# Shaping a nanobody against a Microlunatus Ltp-like protein

The target is a putative surface-exposed lipoprotein from Microlunatus sp. Gsoil 973 with an Ltp-like helix-turn-helix domain, and this sequence may be just one domain of it.

Target: MGGMSKKGLIDQLSSPYGEGFDRADAKFAVNHITVNWNHQAALSAESYLEMGGMSESALIDQLHSPYGEQFTLKQARYGAHYAYTHH

The site combines helices, carrying target residues such as Q12, Y48 and Q62, with loops, including M1–M4, Y17–E19 and S65–Q70.

Starting nanobody: QVQLQESGGGLVQAGGSLRLSCAASGSISSFYRMGWYRQAPGKQRELVAHSFIGGLPVYADSVKGRFTISRDNAKNTVYLQMNSLKPEDTAVYYCNAERGGIAFPEGDYWGQGTQVTVSS

Predicted complex (target, then binder):
């Protein structure tokens, strides 16, 4: 399936419709785990490409969007480029 | 243990509409990502739409403008409103939900599927 960004995981853990943790606690926990966030961005990018019709720049925007995947811009660029060159 | 149950499939004439529902059972709160996939006979399964906690939905190009995903987080339920249906939308539609494998390693949950058949 797709990946998950750091901010997306914090949001899930701290959302009242998710796990409901205090946001500071969620942020602390997520900042202290080892995750390859570039790889997570690549997984998400590959999922979007399976739906078709996205340019590399549109894919970067979706991965970076604060209302979408919420990857950092560096991670979004990495993931989109990887997906386009390894699809 | 989480179970997903799709409903709302059926036979419809081209140009018609259907509304699919996918409800999560069990004690799990809202999922990070819920979505719909479909698989037509002899074809690979394809992603139709995603819904994120607090985010905007994403759609496959083939369904943009015709399908709308929505989510009721309090009920752990996602809906797919399918308008202007075409024969090529004929498929088994599967619900998928993910709690994020990073924090919750049990992975994805899948429904059993609901058949949508669009006649010309």
């Amino acid at each position: 399936m797709g990946g998950m960004s750091k901010k997306g995981l914090i949001d899930q853990l701290s959302s009242p419709y998710g796990e409901g943790f205090d946001r500071a606690d969620a942020k602390f926990a997520v900042n202290h785990i080892t995750v390859n966030w570039n790889h997570q961005a690549a997984l998400s990018a590959e999922s979007y490409l399976e739906m078709g019709g996205m340019s590399e720049s549109a894919l970067i925007d979706q991965l970076h969007s604060p209302y979408g995947e919420q990857f950092t811009l560096k991670q979004a660029r990495y993931g989109a480029h990887y997906a386009y060159t390894h699809h | 243990q989480v179970q997903l149950q799709e409903s709302g499939g059926g036979l419809v004439q081209a140009g018609g509409s259907l509304r699919l529902s996918c409800a999560a059972s069990g004690s799990i709160s809202s999922f990070y990502r819920m979505g719909w996939y479909r698989q037509a006979p002899g074809k690979q399964r394809e992603l139709v739409a995603h819904s994120f906690i607090g985010g905007l939905p994403v759609y496959a190009d083939s369904v943009k403008g015709r399908f709308t995903i929505s989510r009721d987080n309090a009920k752990n339920t996602v809906y797919l409103q399918m308008n202007s249906l075409k024969p090529e939308d004929t498929a088994v539609y599967y619900c998928n939900a993910e709690r994020g494998g990073i924090a919750f390693p049990e992975g994805d949950y899948w429904g059993q599927g609901t058949q949508v058949t669009v006649s010309s």

Numbering runs sequentially along each chain, and every mutation is in the binder. All structures and binding outcomes here are computed, not measured. Each step modifies the current lead, initially the starting nanobody, which has no reliable modelled pose.

## G55W, N96I, I102E

Q: Should we worry that G55W, N96I and I102E might hurt binding?

A: Yes, binding is predicted to worsen. Neither version docks convincingly, so contacts cannot explain why. The starting design stays.

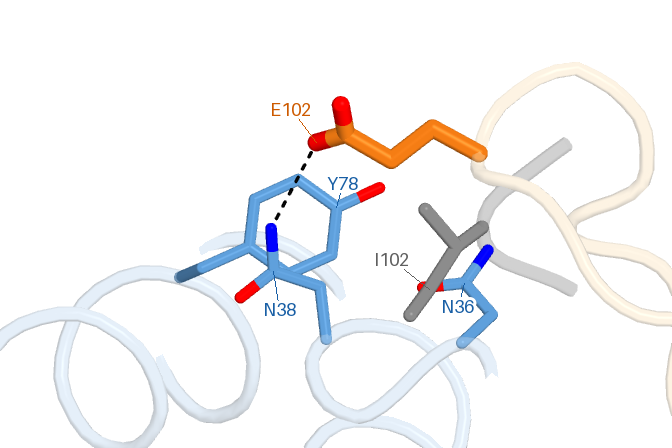
I102E near target N36, N38 and Y78, with the old binder laid onto the new pose (old side chain gray, new orange, target blue). The close-ups each come from a single predicted structure, whose polar contacts are dashed; the text goes by what most predictions agree on, which may be fewer bonds.

## V58L, E98Y, A103F

Q: If we introduce V58L, E98Y and A103F, should we expect improvement?

A: Yes, improvement is expected, and a credible pose appears. L58 in CDR2 rests against target Q62. In CDR3, Y98 lies along target M1–G3, while F103 meets target L9, L13 and I33. Larger nonpolar surfaces plausibly help anchor the loops. All three carry forward.

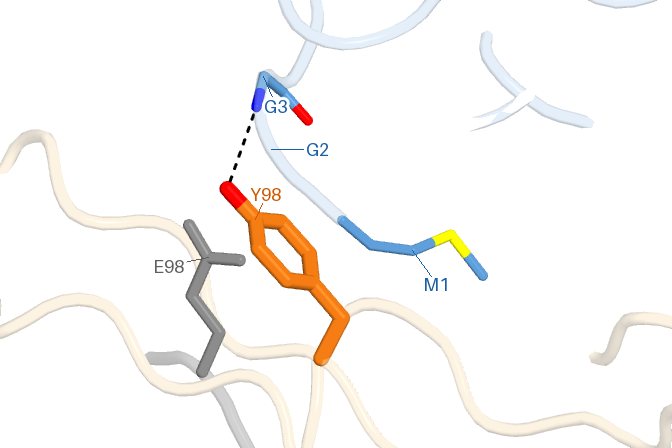
E98Y beside target M1, G2 and G3.

## F52I, Y98S, F104I

Q: Does the F52I, Y98S, F104I variant bind more tightly than the current lead?

A: No, predicted binding is far weaker, with no dependable pose. Three rings disappear: F52 from target G68 and E69, Y98 from the target's N-terminus, and F104 from target L13 and E19. Smaller replacements probably cover these surfaces poorly. The lead stays.

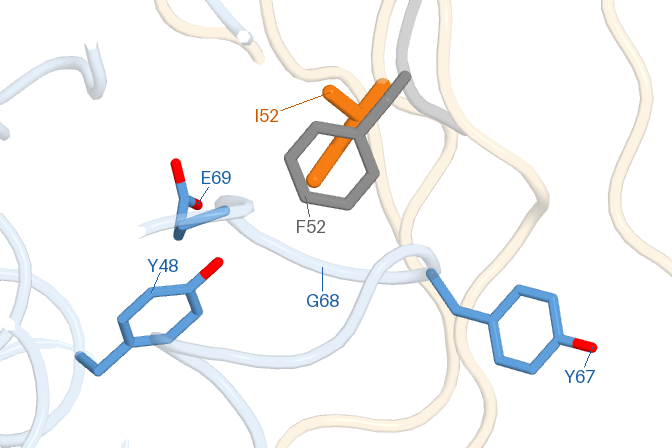
F52I with target Y48, Y67, G68 and E69.

## S29T, S30N, F52Y

Q: Could S29T, S30N and F52Y damage binding?

A: They seem to leave modelled binding about the same. In CDR1, the hydrogen bond to target E19 passes from position 29 to N30, which loses its backbone bond to target Y17. Y52 gains hydrogen bonds to target Y48 and E69, while binder H50 and Y32 lose theirs to those residues. The trades apparently cancel, and the lead stays.

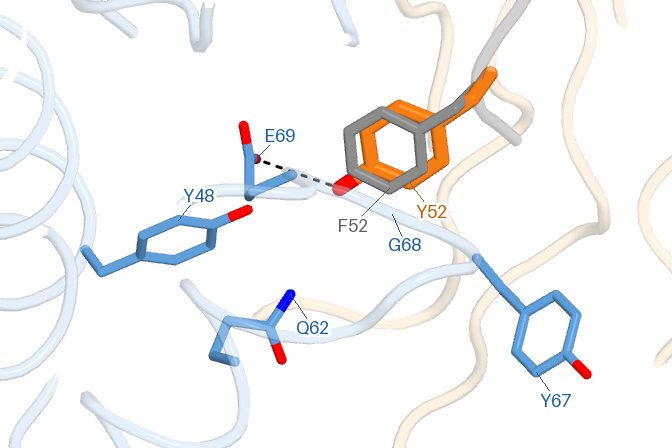
F52Y with target Y48, Q62 and Y67–E69.

## R33V, H50W, Y98L

Q: Should R33V, H50W and Y98L give a better binder?

A: No, expect a steep decline and an uncertain pose. Valine cannot keep R33's salt bridge to target E69, bulky tryptophan may disrupt H50's hydrogen bond to target Y48, and leucine removes the ring at 98. We keep the lead.

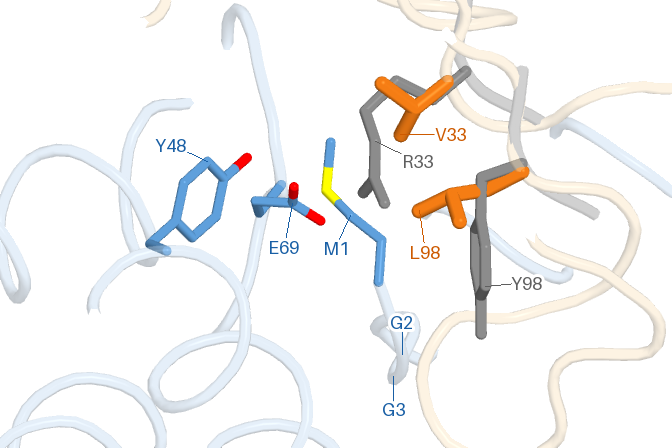
Y98L and R33V laid onto the earlier pose, near target M1–G3, Y48 and E69.

## P57F, L58Y, R99Q

Q: Do P57F, L58Y and R99Q tighten binding?

A: Yes, the prediction is tighter binding. Y58 keeps leucine's contact with target Q62, adds a hydrogen bond to it, and reaches target S65. Positions 57 and 99 only graze the target before and after, making tyrosine the likeliest contributor, though it is not tested alone. This becomes the current lead.

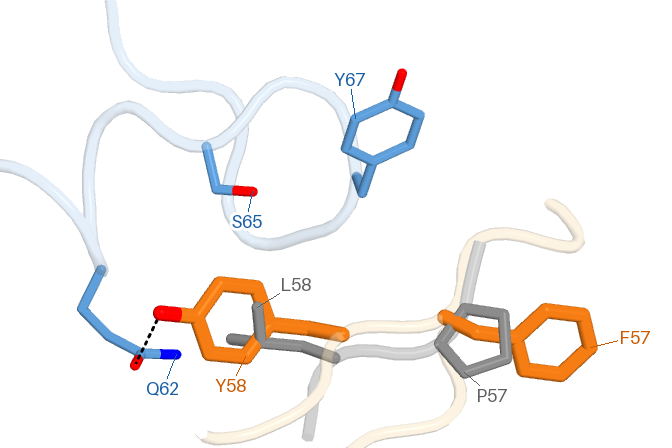
L58Y and P57F with target Q62, S65 and Y67.

## Y32D, L56F, Y58K

Q: Is there reason to worry about Y32D, L56F and Y58K?

A: Yes, predicted binding falls sharply and the pose becomes unreliable. Y32 lay against target M4 and G8 and hydrogen-bonded to target E69, which aspartate would likely repel. Lysine removes the ring beside target Q62, and phenylalanine adds bulk where L56 met target Y67 and Q70. None is kept.

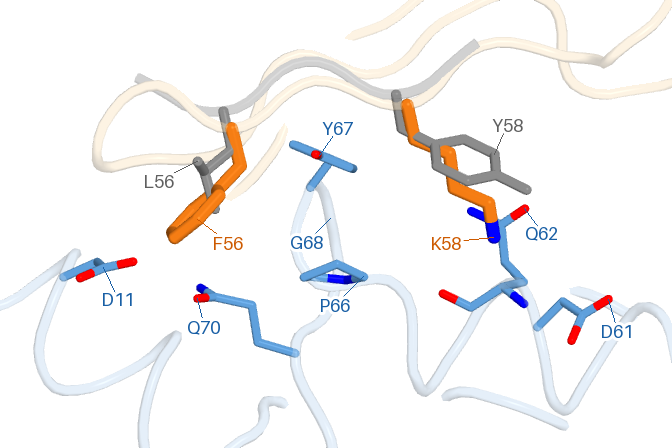
L56F and Y58K laid onto the earlier pose, near target D11, Q62, Y67 and Q70.

## I53W, G54E, Y98W

Q: Would I53W, G54E and Y98W be an improvement?

A: No, a decline is expected. W53 trades target S15 for Y17 and G18. W98 covers more of the target's N-terminus but loses tyrosine's hydrogen bond to the target G2 backbone. E54 finds no lasting partner, perhaps repelled by target D11, which glycine brushed. The lead stands.

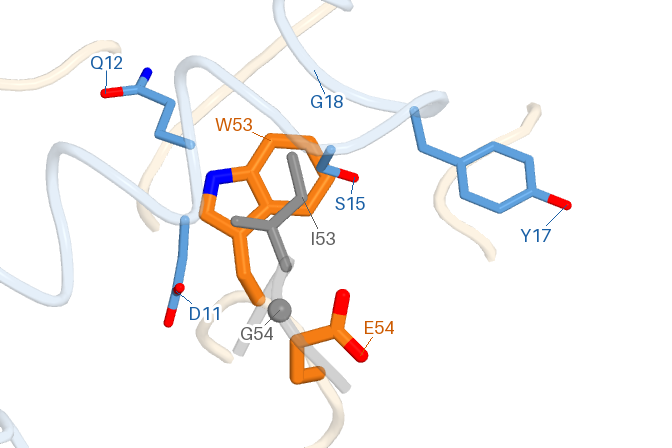
I53W and G54E with target D11, Q12, S15, Y17 and G18.

## L56N, G101N, E106L

Q: Does the L56N, G101N, E106L variant hold the target more tightly?

A: Yes, far more tightly in the prediction. Where leucine only packed, N56 hydrogen-bonds to the backbone of target Y67 and G68. N101 fills space glycine left against target M4, L9 and Q12, hydrogen-bonding to Q12. Position 106 loosens its contact with target M1. Short amides seem well suited to these polar partners, and all three mutations join the lead.

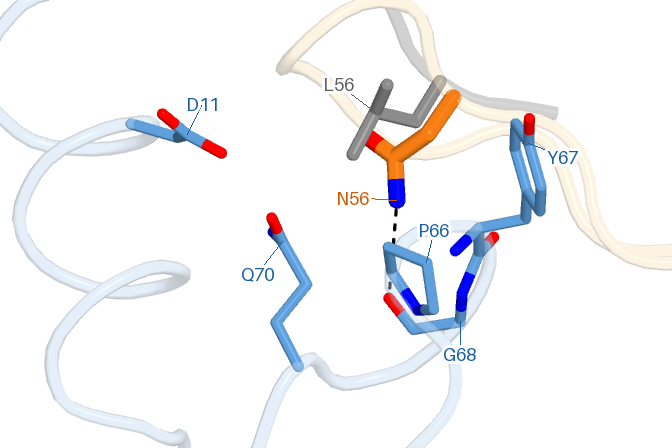
L56N with target D11, P66, Y67, G68 and Q70.

## F31Y, N56L, Y98F

Q: Might F31Y, N56L and Y98F harm binding?

A: Yes, a large loss is predicted. L56 still touches target Y67 but forfeits the backbone hydrogen bonds. F98, lacking a hydroxyl, loses the bond to target G2 and retains only target M1. Position 31 still just skims target Y17, so the lost polar contacts are the likelier cause. The lead stays.

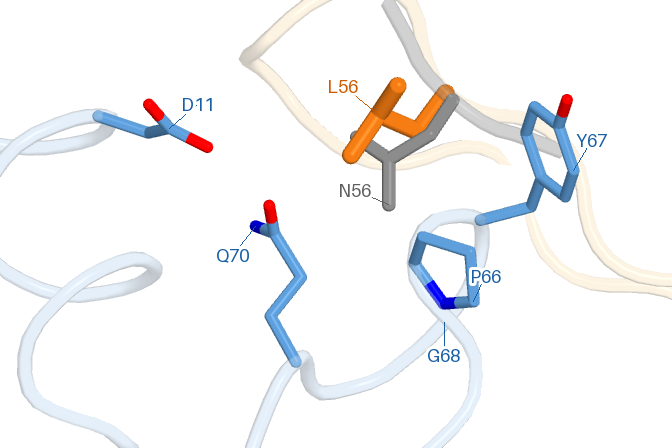
N56L with target D11, P66, Y67, G68 and Q70.

## F31V, R33F, G100I

Q: Should we expect gains from F31V, R33F and G100I?

A: No, expect much weaker binding, without a trustworthy pose. Phenylalanine cannot replace R33's bonds to target Y48 and E69. Positions 31 and 100 had little contact, though replacing glycine could distort CDR3. We keep the lead.

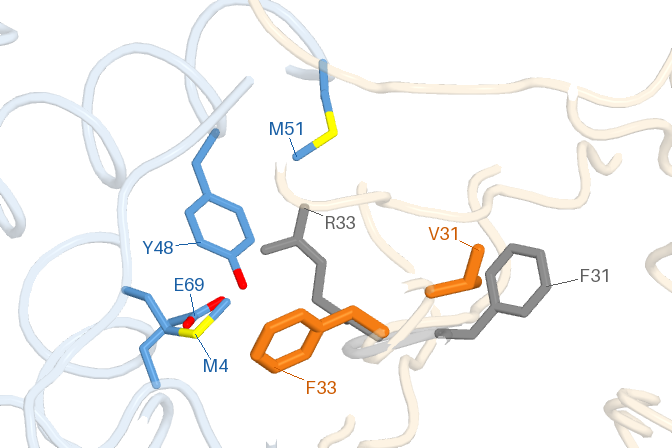
R33F and F31V laid onto the earlier pose, near target M4, Y48, M51 and E69.

## N56L, Y98R, F103M

Q: Is binding tighter with N56L, Y98R and F103M?

A: No, it is computed to be far weaker, with no settled pose. The amide gripping the target's Y67–G68 backbone goes, as do the rings against target M1 and I33. Any could be responsible, and none is kept.

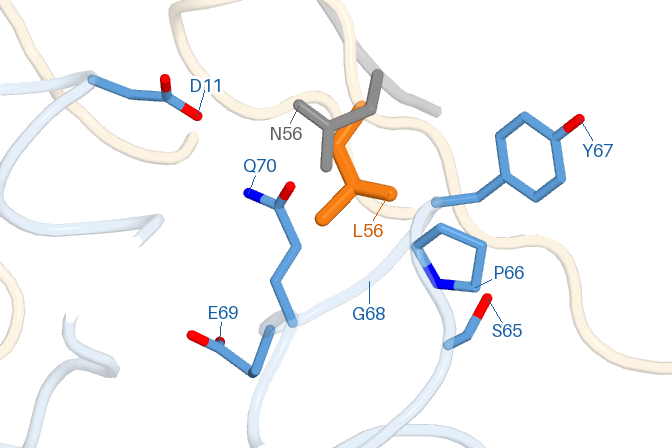
N56L laid onto the earlier pose, near target D11 and S65–Q70.

## Y58V, Y98Q, L106G

Q: Should Y58V, Y98Q and L106G concern us?

A: Yes, modelled binding worsens. In the current lead, Y58 hydrogen-bonds to target D61 and spans target Q62, S65, Y67 and G68; valine reaches only Y67. Q98 keeps only target M1, which position 106 grazes either way. Reduced coverage probably explains the drop, and the lead stays.

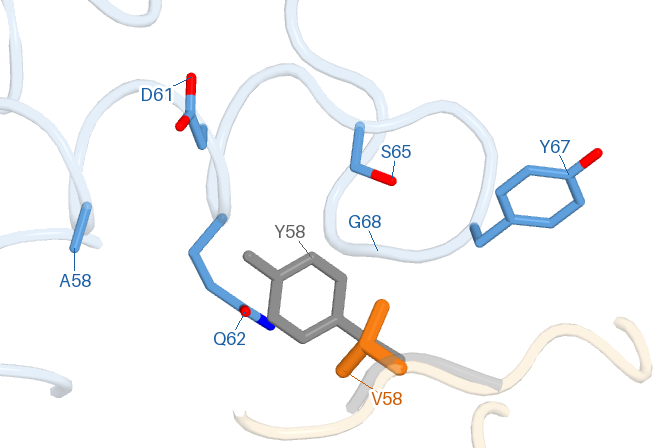
Y58V with target D61, Q62, S65, Y67 and G68.

## R33H, N56M, P105L

Q: If we make R33H, N56M and P105L, should the binder improve?

A: No, a severe decline is expected, and docking becomes doubtful. Shorter, mostly neutral histidine is a poor salt-bridge partner for target E69. Methionine lacks N56's amide, and losing P105, beside target M1, may loosen CDR3. The lead holds.

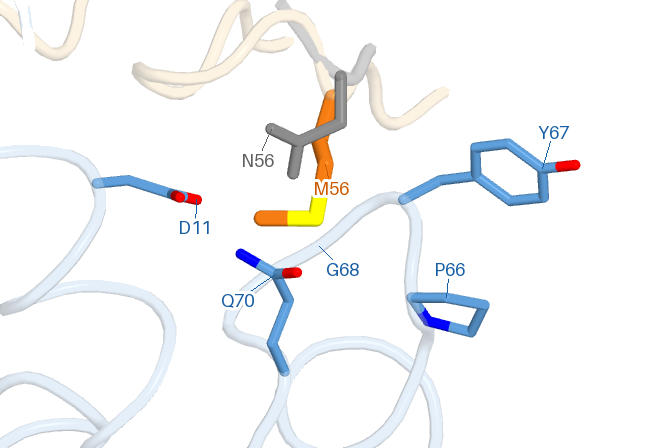
N56M laid onto the earlier pose, near target D11, P66–G68 and Q70.

## S30T, F52L, Y58I

Q: Does the S30T, F52L, Y58I variant bind more tightly?

A: No, predicted binding is much weaker. T30 keeps its backbone bond to target Y17 but loses the bond to target E19. L52 still meets target G68 and E69, while I58 loses target D61, S65 and Y67. Both ring replacements may fit less snugly. None carries forward.

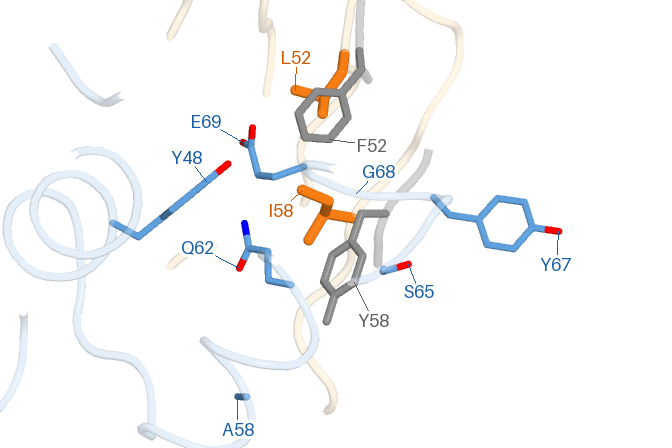
Y58I and F52L with target Y48, Q62, S65 and Y67–E69.

## Y32K, H50N, I53P

Q: Are Y32K, H50N and I53P a risk to binding?

A: Yes, binding is predicted to suffer greatly. K32 bonds to the target's G2–G3 backbone instead of E69. N50 loses histidine's hydrogen bonds to target Y48 and Q62. P53 gains a backbone bond to target S15 but leaves target D11 and Y17. The new bonds apparently cannot compensate, so the lead stays.

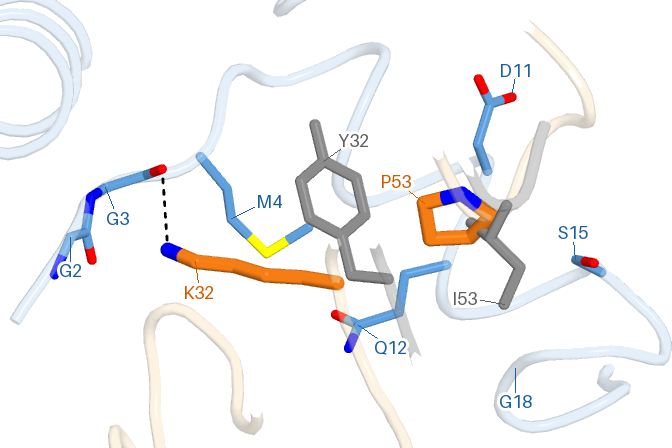
Y32K and I53P with target G2–M4, D11, Q12 and S15.

## G54A, Y98E, N101G

Q: Would G54A, Y98E and N101G improve the binder?

A: No, expect a large decline. A54 sits more firmly against target D11, but E98 barely reaches target G2, and G101 gives up the hydrogen bond to target Q12 and most of its packing. CDR3 probably loses its grip, and the lead stays.

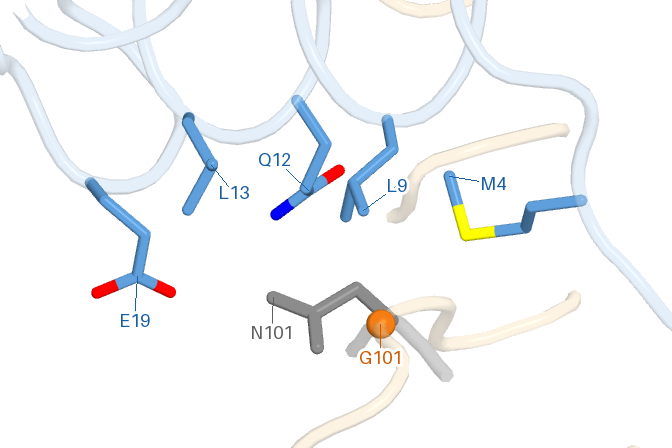
N101G with target M4, L9, Q12, L13 and E19.

## What this target wants

The best design carries L56N, P57F, V58Y, E98Y, R99Q, G101N, A103F and E106L. It has a confident modelled interface and far better predicted binding than the start.

Final nanobody: QVQLQESGGGLVQAGGSLRLSCAASGSISSFYRMGWYRQAPGKQRELVAHSFIGGNFYYADSVKGRFTISRDNAKNTVYLQMNSLKPEDTAVYYCNAYQGNIFFPLGDYWGQGTQVTVSS

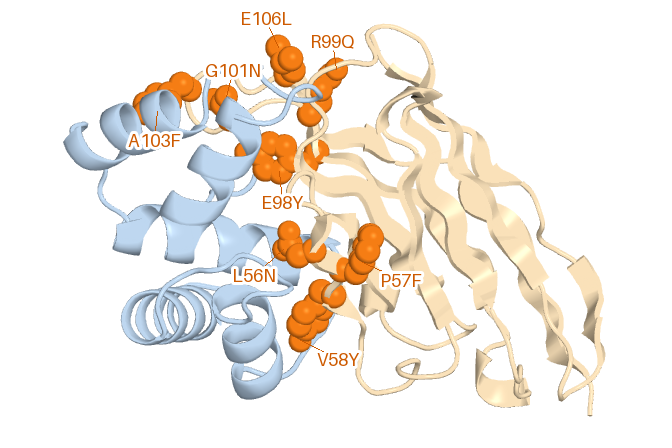
The final complex, target pale blue and binder pale orange, with changed side chains as orange spheres.

Mutations came in groups, so individual roles are inferred. The predictions favor tyrosines that both pack and hydrogen-bond: binder Y32 at target M4 and E69, Y58 at target D61, and Y98 along the target's N-terminus. They favor short amides at binder 56 and 101, facing the target's Y67–G68 backbone and Q12, with binder R33 and H50 meeting target E69 and Y48, and S30 bonding to target E19.

Nonpolar support comes from binder F52, I53, I102 and F103, while framework Y37 and W110 cover target M51. The predictions argue against removing the charge at 33, putting hydrophobic side chains at 56, or replacing the key tyrosines, even with other aromatics at 98.